Student: A glutamate on one strand of the target, a lipocalin-like domain-containing protein from Paenibacillus, has several antibody residues gathered around it.
The target sequence is: MKQLQKEVFGIWRHSYEEDDEDITVFRPAGYSFAPSRGRDRLEIKPDGTFERSVPARGDGLDTISGEWKLEENNQIKFNYDSKGSSPQKVEITECSDDILKVRKV
The starting antibody Fv is: VH: EVQLLESGGGLVQPGGSLRLSCAASGFSVSKNHMSWVRQAPGKGLEWVSAIYFVSSDTYYADSVKGRFTISRDNSKNTLYLQMNSLRAEDTAVYYCAKGVVYFDYWGQGTLVTVSS VL: DIQMTQSPSSLSASVGDRVTITCRASQSVSDLLNWYQQKPGKAPKLLIYAVDYLQSGVPSRFSGSGSGTDFTLTISSLQPEDFATYYCQQFSYNRIITFGQGTKVEIK

In silico complex, binder last:
């Protein structure tokens, strides 16, 4: 059975240029990105919590936090700590210290 | 400063019930996963139950499933463990712990003794 | 079910010795493997989480390593205050949380 790797923990930024079909690609916070107005930020913490920041209207970021749950088949379920937000489940298809690839399930 | 203070332990007969409380300070139970972990005299650690803070989903070790119920009162910043149908093998020090993946803060424990 | 077996069950060592405690899982586990120290009459204290992350306030002589089924806690130079029982703990996708049986470290 595929197991969660500790490299998943940390700050990830959406590398939308590398997205392919149903695969969303993230790179570490220190990755040399092309200029953009902003990139989604996902922080997965080893205590079972996470934060997600998305570009807001204007120059700021909207930050949402919550809990993550480990699921079978190298999947993570994100439950947002915000009323009305639906849980999001992803499969980790690739994880190293340099890249995180996920598929929405 | 994070503190966890368990209370409600004591002597109870087999088949009896007991409710443990854990008063938390220095963090909010509404924003953190919480667990109960127990240790029988002279034995190792055994996880008992957990509650997830967003979903409020609860989980139990097989040894207590159906008999124990974890809950919380966010307005009192307090975690509870309702223990029913107690057995001799439930005799242990019960620790309140912050977390589910790892436990970074622990109370000092409360002793539950189940004896005829 | 995943069982965690620690080795040795107990050991005696001198101040200054390098001490190694192993934790073996009955099947491969995630990198959600943690280590705790417990002194008699006290609550456990987190030392290391996620294999090798050192908890704040824990001396740097403590370190962790491993993956899959085999994990190790190392004390590089044993100190008198390190006399304690040590536990490993894993977390799995079934929300099952399992501790090893413990390793008692005694100072010669």
């Amino acid at each position: 059975m595929k197991q969660l790797q500790k490299e998943v923990f940390g700050i990830w930024r959406h590398s939308y240029e590398e997205d392919d079909e149903d695969i969303t690609v993230f790179r570490p916070a220190g990755y040399s990105f092309a200029p953009s107005r902003g990139r989604d930020r996902l922080e997965i913490k080893p205590d079972g919590t996470f934060e997600r920041s998305v570009p807001a209207r204007g120059d700021g970021l909207d930050t949402i936090s919550g809990e993550w749950k480990l699921e079978e088949n190298n999947q993570i379920k994100f439950n947002y700590d915000s009323k009305g937000s639906s849980p999001q489940k992803v499969e980790i298809t690739e994880c190293s210290d340099d890249i995180l690839k996920v598929r929405k399930v | 400063e994070v503190q966890l203070l368990e209370s409600g332990g004591g002597l109870v007969q087999p088949g009896g019930s007991l409710r443990l409380s854990c008063a938390a300070s220095g963090f909010s139970v509404s924003k953190n996963h919480m667990s109960w972990v127990r240790q029988a005299p002279g034995k190792g650690l055994e996880w008992v139950s957990a509650i997830y803070f967003v979903s409020s989903d609860t989980y139990y070790a097989d040894s207590v499933k159906g008999r124990f119920t974890i809950s919380r009162d966010n307005s009192k910043n307090t975690l509870y463990l309702q223990m029913n149908s107690l057995r001799a093998e439930d005799t242990a020090v019960y620790y309140c712990a912050k977390g589910v993946v790892y436990f970074d803060y622990w109370g000092q424990g409360t002793l539950v003794t189940v004896s005829s | 079910d995943i069982q965690m077996t620690q080795s040795p069950s107990s050991l005696s060592a001198s101040v200054g010795d390098r001490v190694t405690i192993t934790c073996r899982a009955s099947q491969s586990v995630s990198d959600l493997l943690n280590w705790y120290q417990q002194k008699p009459g006290k609550a456990p204290k987190l030392l290391i989480y996620a294999v090798d992350y050192l908890q704040s306030g824990v001396p740097s002589r403590f370190s962790g390593s491993g993956s899959g089924t085999d994990f190790t806690l190392t004390i590089s130079s044993l100190q008198p205050e390190d006399f304690a029982t040590y536990y490993c703990q894993q977390f799995s996708y079934n929300r099952i949380i399992t501790f090893g049986q413990g390793t008692k470290v005694e100072i010669k």
How do they meet?

Tutor: That glutamate is E67, with every chain numbered sequentially rather than by an antibody scheme. Heavy-chain CDR-H2 lies along its strand, while light-chain CDR-L1 follows the target's N-terminal segment. All structures and binding effects here are a model's predictions, not measurements.

Student: Is predicted binding gained or reduced with heavy-chain H to N at position 33 and Y to R at position 102?

Tutor: Greatly reduced. H33 in CDR-H1 touches target E67 and hydrogen-bonds to the G48 backbone, while Y102 in CDR-H3 rests against target P46 and D47. The candidate has no reliable placement. Asparagine may reach too short, or arginine may cover proline less well than a ring does.

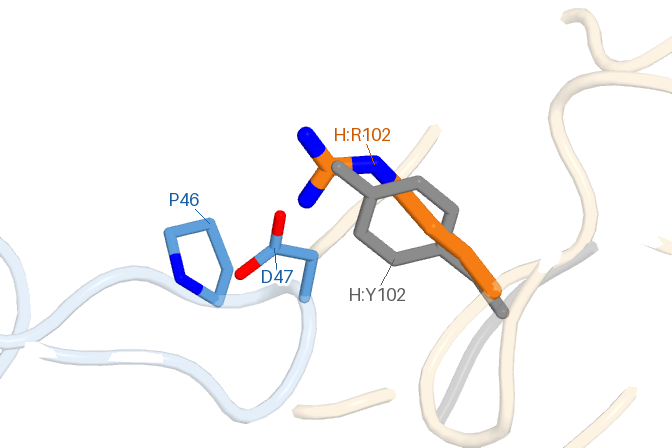
Heavy-chain Y to R at position 102 is overlaid on the lead's pose near P46 and D47, with the old side chain gray, the new orange and target residues blue. In every panel, a dashed line is a polar contact in that particular model; the text counts only contacts that most of the models share.

Student: Is it true that heavy-chain Y to R at position 102 with light-chain L to F at position 32 would leave binding unaffected?

Tutor: No, predicted binding drops steeply, and the pose is uncertain. L32 in CDR-L1 nestles among target L4, F9 and W68, where phenylalanine may be too bulky. Arginine at 102 is common to both candidates, making it suspect, but it never appears alone.

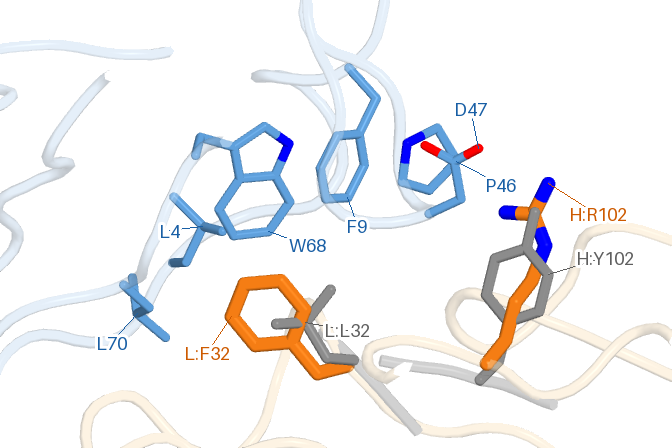
Light-chain L to F at position 32 and heavy-chain Y to R at position 102 are overlaid on the lead's pose near target F9, P46 and W68.

Student: Tell me if light-chain D to S at position 31 and Y to R at position 49 compromise binding.

Tutor: Yes, severely, in the prediction. D31 in CDR-L1 hydrogen-bonds to the backbone of target L4 and K6, and framework Y49 leans on target P46. Serine removes a repulsion with target E7, yet no dependable complex emerges. Perhaps aspartate's hydrogen bonding or tyrosine's flat face matters more.

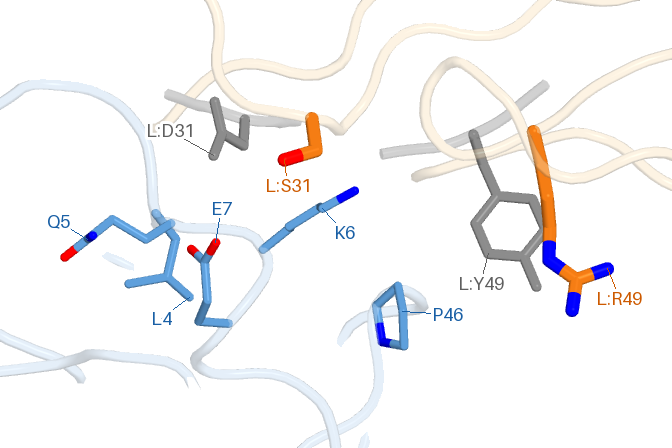
Light-chain D to S at position 31 and Y to R at position 49 appear with target L4, K6, E7 and P46.

Student: Say whether light-chain Y to H at position 53 with F to R at position 91 hurts or helps.

Tutor: It hurts predicted binding badly, leaving the pose unresolved. Y53 in CDR-L2 only grazes target K6 and F9, and F91 in CDR-L3 just brushes target L70. Such faint contacts explain little, though a charge beside that leucine could be costly.

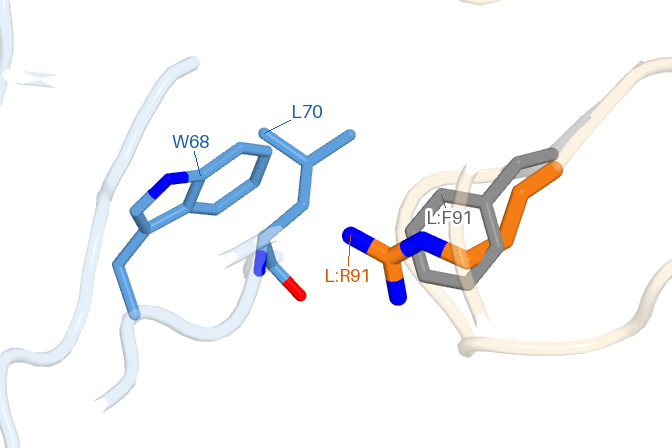
Light-chain F to R at position 91 is overlaid on the lead's pose beside target W68 and L70.

Student: What's the binding outcome of heavy-chain F to V at position 53 and V to N at position 54?

Tutor: A large predicted reduction, with no trustworthy pose. Both CDR-H2 residues hydrogen-bond to target E67 through their backbones. F53 also covers target T49 and G66, and V54 fits against G66, N79 and D81. Losing nonpolar surface may unsettle the loop.

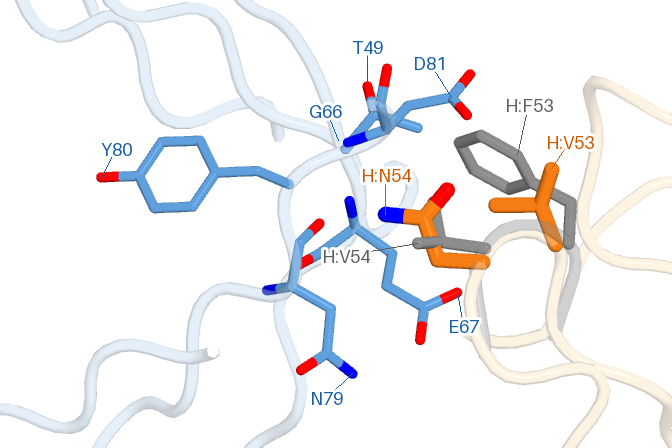
Heavy-chain F to V at position 53 and V to N at position 54 are overlaid on the lead's pose near target T49, G66 and E67.

Student: Do heavy-chain Y to E at position 59 and light-chain L to Y at position 32 leave affinity intact?

Tutor: No, predicted affinity drops sharply. Y59 in CDR-H2 hydrogen-bonds to target K69, whereas glutamate finds no lasting partner despite its complementary charge. Light-chain Y32 still touches target L4, F9 and W68, but neighbouring S30 and D31 lose hydrogen bonds to target Q3 and L4, and heavy-chain S55 loses its bond to K69. As with phenylalanine, a ring at 32 may displace CDR-L1.

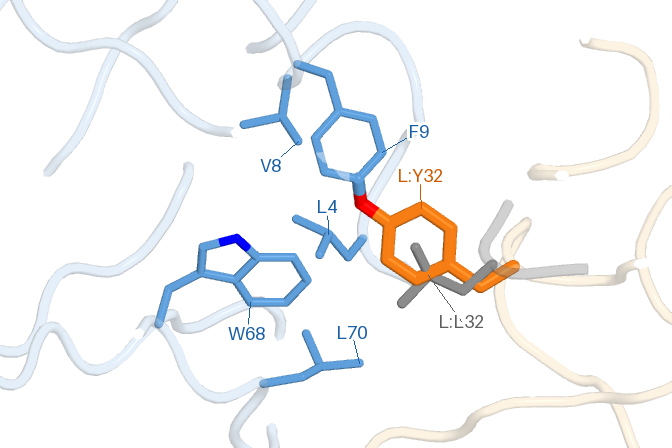
Light-chain L to Y at position 32 appears among target L4, F9 and W68.

Student: Is binding gained or reduced with heavy-chain V to T at position 54 and light-chain S to A at position 30?

Tutor: The prediction is much reduced, and the docking is unclear. Threonine keeps valine's shape but adds polarity to a close fit. Alanine removes the hydroxyl from S30 in CDR-L1, which hydrogen-bonds to target Q3 and the L4 backbone. Either could be responsible.

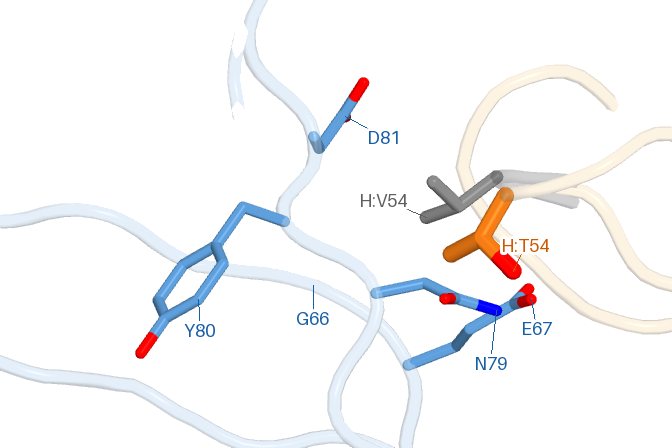
Heavy-chain V to T at position 54 is overlaid on the lead's pose near target G66, E67 and N79.

Student: Is it true that heavy-chain V to I at position 54 and S to R at position 55 would leave binding unaffected?

Tutor: No, predicted binding falls heavily, without a credible pose. S55 in CDR-H2 hydrogen-bonds to target E67 and K69. Arginine could pair with the glutamate in principle, but both substitutions add bulk where the loop hugs the strand.

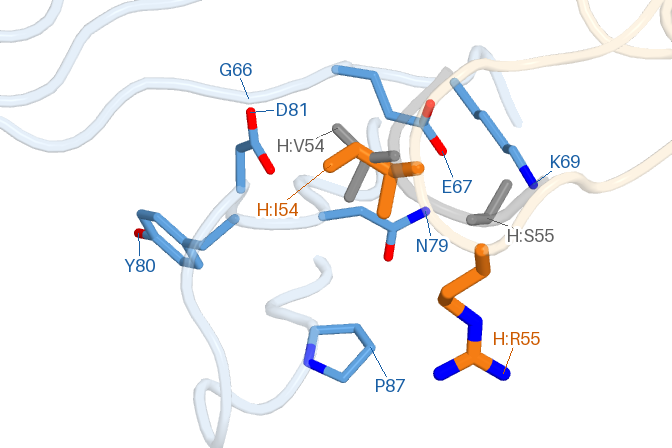
Heavy-chain V to I at position 54 and S to R at position 55 are overlaid on the lead's pose near target E67, K69 and N79.

Student: Tell me if light-chain Y to L at position 49 and A to V at position 50 compromise binding.

Tutor: No, predicted binding is about the same, so the current lead stays. Leucine keeps the contact with target P46. In CDR-L2, A50 touches target F9, and valine reaches K6 and P46 as well. Light-chain S30 loses its hydrogen bonds to target Q3 and L4, which may offset any benefit.

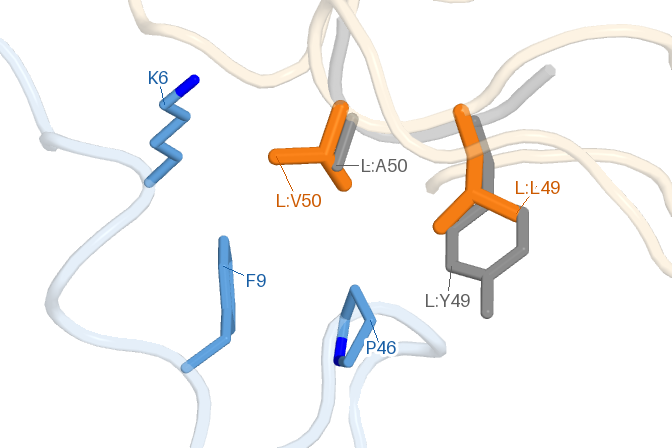
Light-chain Y to L at position 49 and A to V at position 50 appear with target K6, F9 and P46.

Student: Say whether light-chain A to F at position 50 with F to Y at position 91 hurts or helps.

Tutor: It hurts greatly in the model, which cannot place the antibody with confidence. The space beside target F9 may accept valine but not a ring. Alternatively, the new hydroxyl at 91 may sit poorly near target L70.

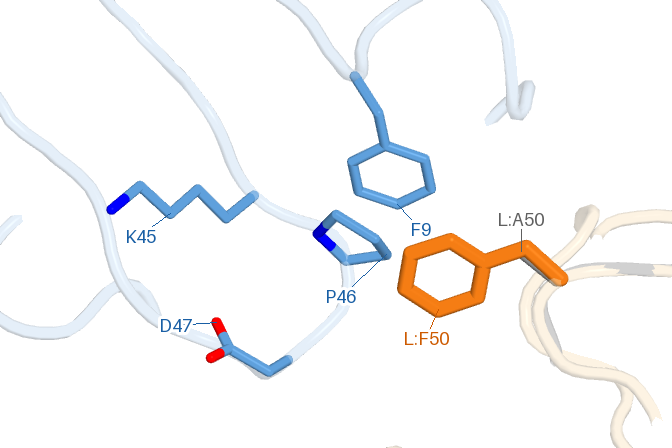
Light-chain A to F at position 50 is overlaid on the lead's pose near target F9 and P46.

Student: What's the binding outcome of light-chain Y to R at position 53 and R to G at position 95?

Tutor: A predicted improvement, and this candidate becomes the current lead. Where tyrosine only skims the surface, the long arginine donates a hydrogen bond to the target's F9 backbone. R95 in CDR-L3 forms a salt bridge with target E71 but also lies against the like-charged K69, and glycine gives up both. The new bond, the relieved repulsion or both could account for the gain.

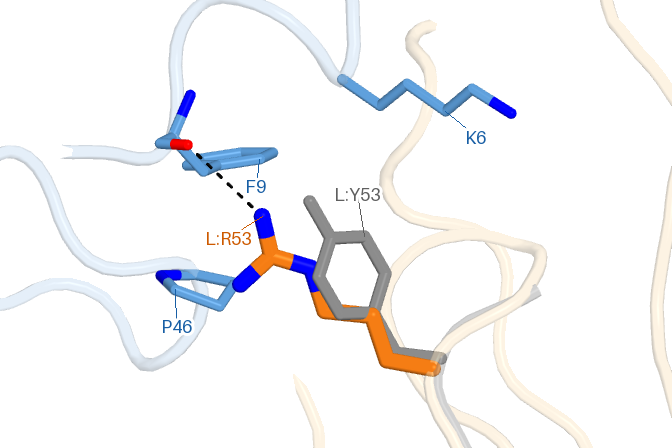
Light-chain Y to R at position 53 appears with target K6, F9 and P46.

Student: Do heavy-chain F to H at position 53 and S to Q at position 55 leave affinity intact?

Tutor: No, predicted affinity drops. Histidine keeps the backbone bond to target E67 and adds a hydrogen bond to D81, but loses phenylalanine's packing. Glutamine touches target N79 instead of bonding to E67. Heavy-chain K31 also loses its salt bridge with D81, and heavy-chain D57 ends up near the like-charged E67. The new contacts seem a poor exchange.

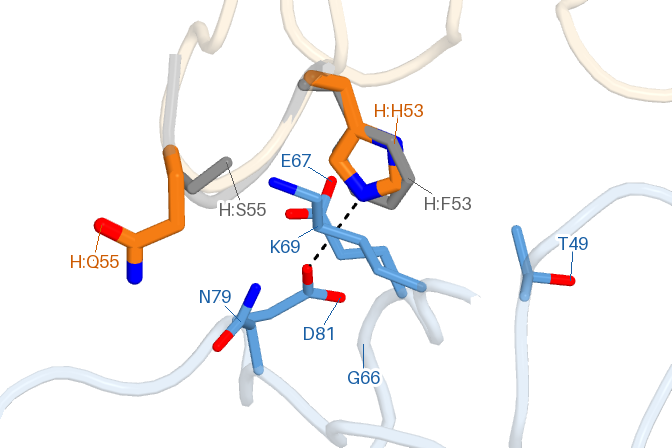
Heavy-chain F to H at position 53 and S to Q at position 55 appear with target E67, N79 and D81.

Student: Is binding gained or reduced with heavy-chain S to W at position 55 and light-chain S to L at position 30?

Tutor: Markedly reduced, by prediction. Tryptophan lies against target N79 and P87 but forfeits the bonds to E67. Leucine reaches target L70 but loses serine's bond to the L4 backbone, and light-chain D31 loses its bonds to L4 and K6. Extra nonpolar contact apparently cannot replace these hydrogen bonds.

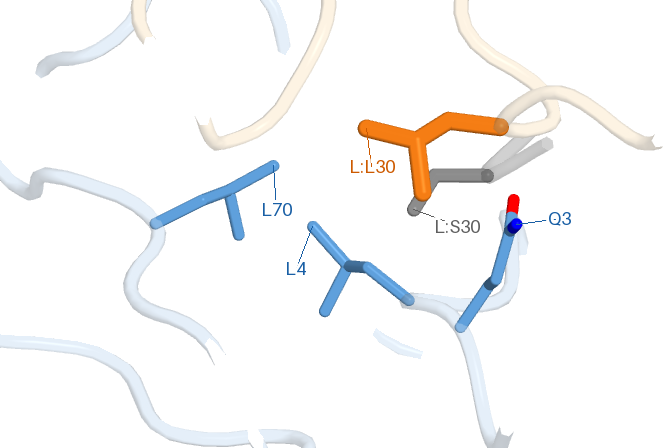
Light-chain S to L at position 30 appears with target Q3, L4 and L70.

Student: Is it true that light-chain S to G at position 28 and G to Q at position 95 would leave binding unaffected?

Tutor: No, predicted binding rises, making this the current lead. S28 in CDR-L1 hydrogen-bonds to target Q3, and glycine does so through its backbone. Position 95 has no persistent contact either way. Light-chain D31 gains a salt bridge with target K2, and light-chain L32 and F91 gain contacts with P46 and W68 respectively, although heavy-chain F53 and light-chain D52 lose some packing. Glycine's flexibility may let the loop settle, but neither substitution is isolated.

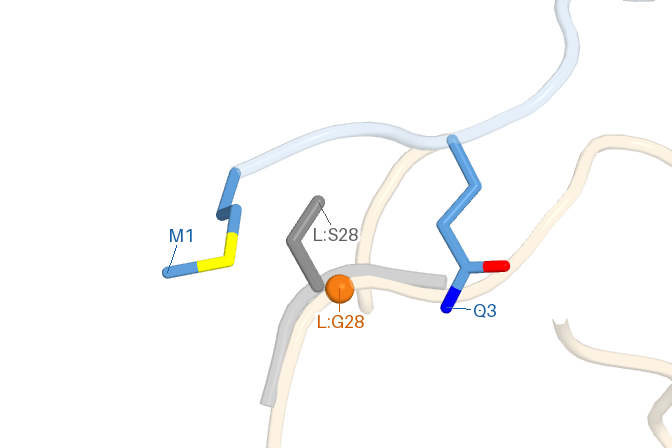
Light-chain S to G at position 28 appears beside target M1 and Q3.

Student: Tell me if heavy-chain Y to L at position 52 and light-chain I to L at position 97 compromise binding.

Tutor: Yes, predicted binding is compromised. Position 97 in CDR-L3 stays clear of the target. Leucine at 52 in CDR-H2 touches target E67 and K69 as tyrosine does, and heavy-chain F53 regains packing. However, heavy-chain S55 loses its hydrogen bond to K69, and light-chain S92 its bond to Q3. The tyrosine ring may help hold that lysine in place.

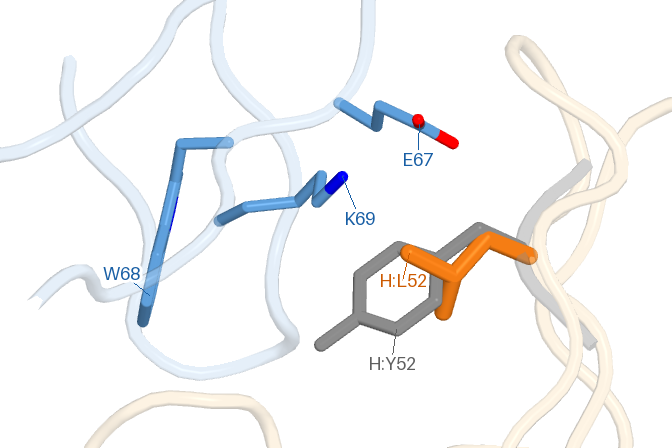
Heavy-chain Y to L at position 52 appears with target E67, W68 and K69.

Student: Say whether heavy-chain Y to M at position 52 with light-chain D to N at position 52 hurts or helps.

Tutor: It hurts predicted binding. Methionine also touches target E67 and K69, and heavy-chain S55 again loses its bond to K69, consistent with a role for the ring. In CDR-L2, neutral asparagine still touches target K6 but cannot keep aspartate's salt bridge. Light-chain L32 also loses contact with target P46 and W68.

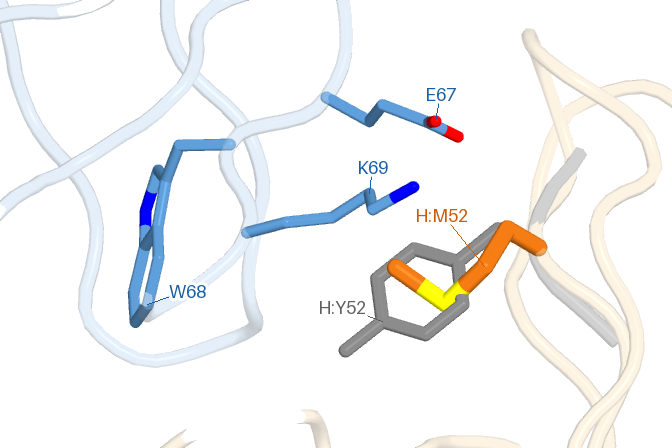
Heavy-chain Y to M at position 52 appears with target E67, W68 and K69.

Student: What's the binding outcome of heavy-chain V to I at position 101 and light-chain I to T at position 96?

Tutor: No meaningful predicted shift, so the current lead stays. In CDR-H3, isoleucine keeps valine's contact with target D47 and extends to W68, while position 96 in CDR-L3 remains uninvolved. Light-chain L32 loses P46 and W68, and light-chain D31 its salt bridge with K2, so gains and losses may cancel.

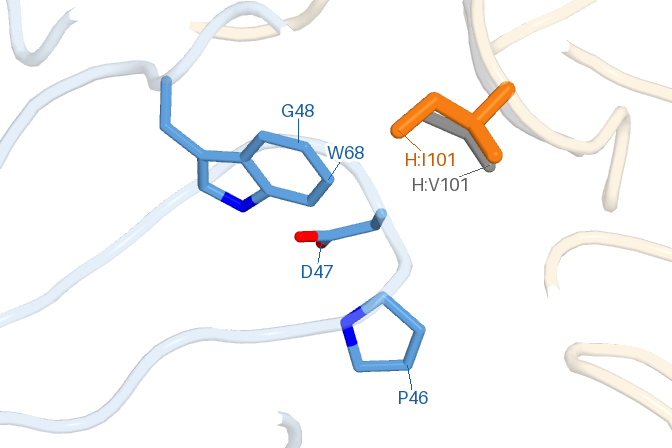
Heavy-chain V to I at position 101 appears with target D47 and W68.

Student: Which design comes out best?

Tutor: The one with light-chain S to G at position 28, Y to R at position 53 and R to Q at position 95. It is predicted to bind far better than the start, with a confidently modelled interface.
Its sequence is: VH: EVQLLESGGGLVQPGGSLRLSCAASGFSVSKNHMSWVRQAPGKGLEWVSAIYFVSSDTYYADSVKGRFTISRDNSKNTLYLQMNSLRAEDTAVYYCAKGVVYFDYWGQGTLVTVSS VL: DIQMTQSPSSLSASVGDRVTITCRASQGVSDLLNWYQQKPGKAPKLLIYAVDRLQSGVPSRFSGSGSGTDFTLTISSLQPEDFATYYCQQFSYNQIITFGQGTKVEIK

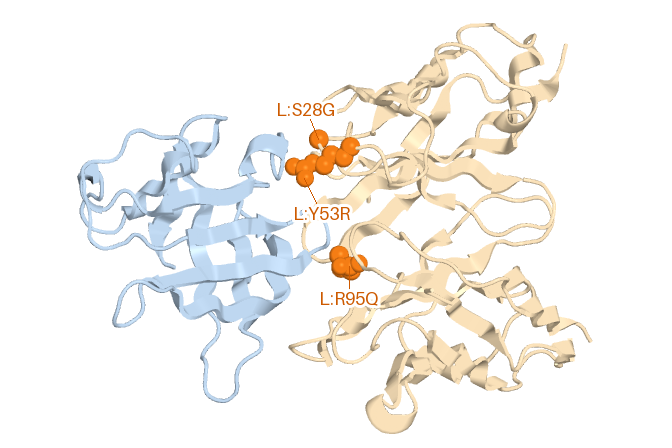
The final complex shows the target in pale blue and the binder in pale orange, with side chains that differ from the start as orange spheres.

Student: What does this target want from a binder?

Tutor: Substitutions come in pairs here, so individual preferences are inferences. Along target G66 to K69, the predictions favor keeping heavy-chain H33, aromatic Y52 and F53, compact V54, a small hydrogen-bonding S55, and acidic D57 facing the lysine. Heavy-chain K31 pairs with target D81, and Y102 covers P46.

Along the target's N-terminal segment, they favor flexible light-chain G28, the hydroxyl of S30, acidic D31 and D52 for target K2 and K6, and R53 reaching the F9 backbone. Light-chain L32 and F91 supply nonpolar contact around target W68, and a neutral residue suits light-chain 95.

Modest aliphatic substitutions at light-chain 49 and 50 and heavy-chain 101 look tolerable. The predictions argue against rings at light-chain 32 or 50, arginine at heavy-chain 102, larger side chains at heavy-chain 55, and trading hydrogen bonds to E67 or the target's backbone for bulk.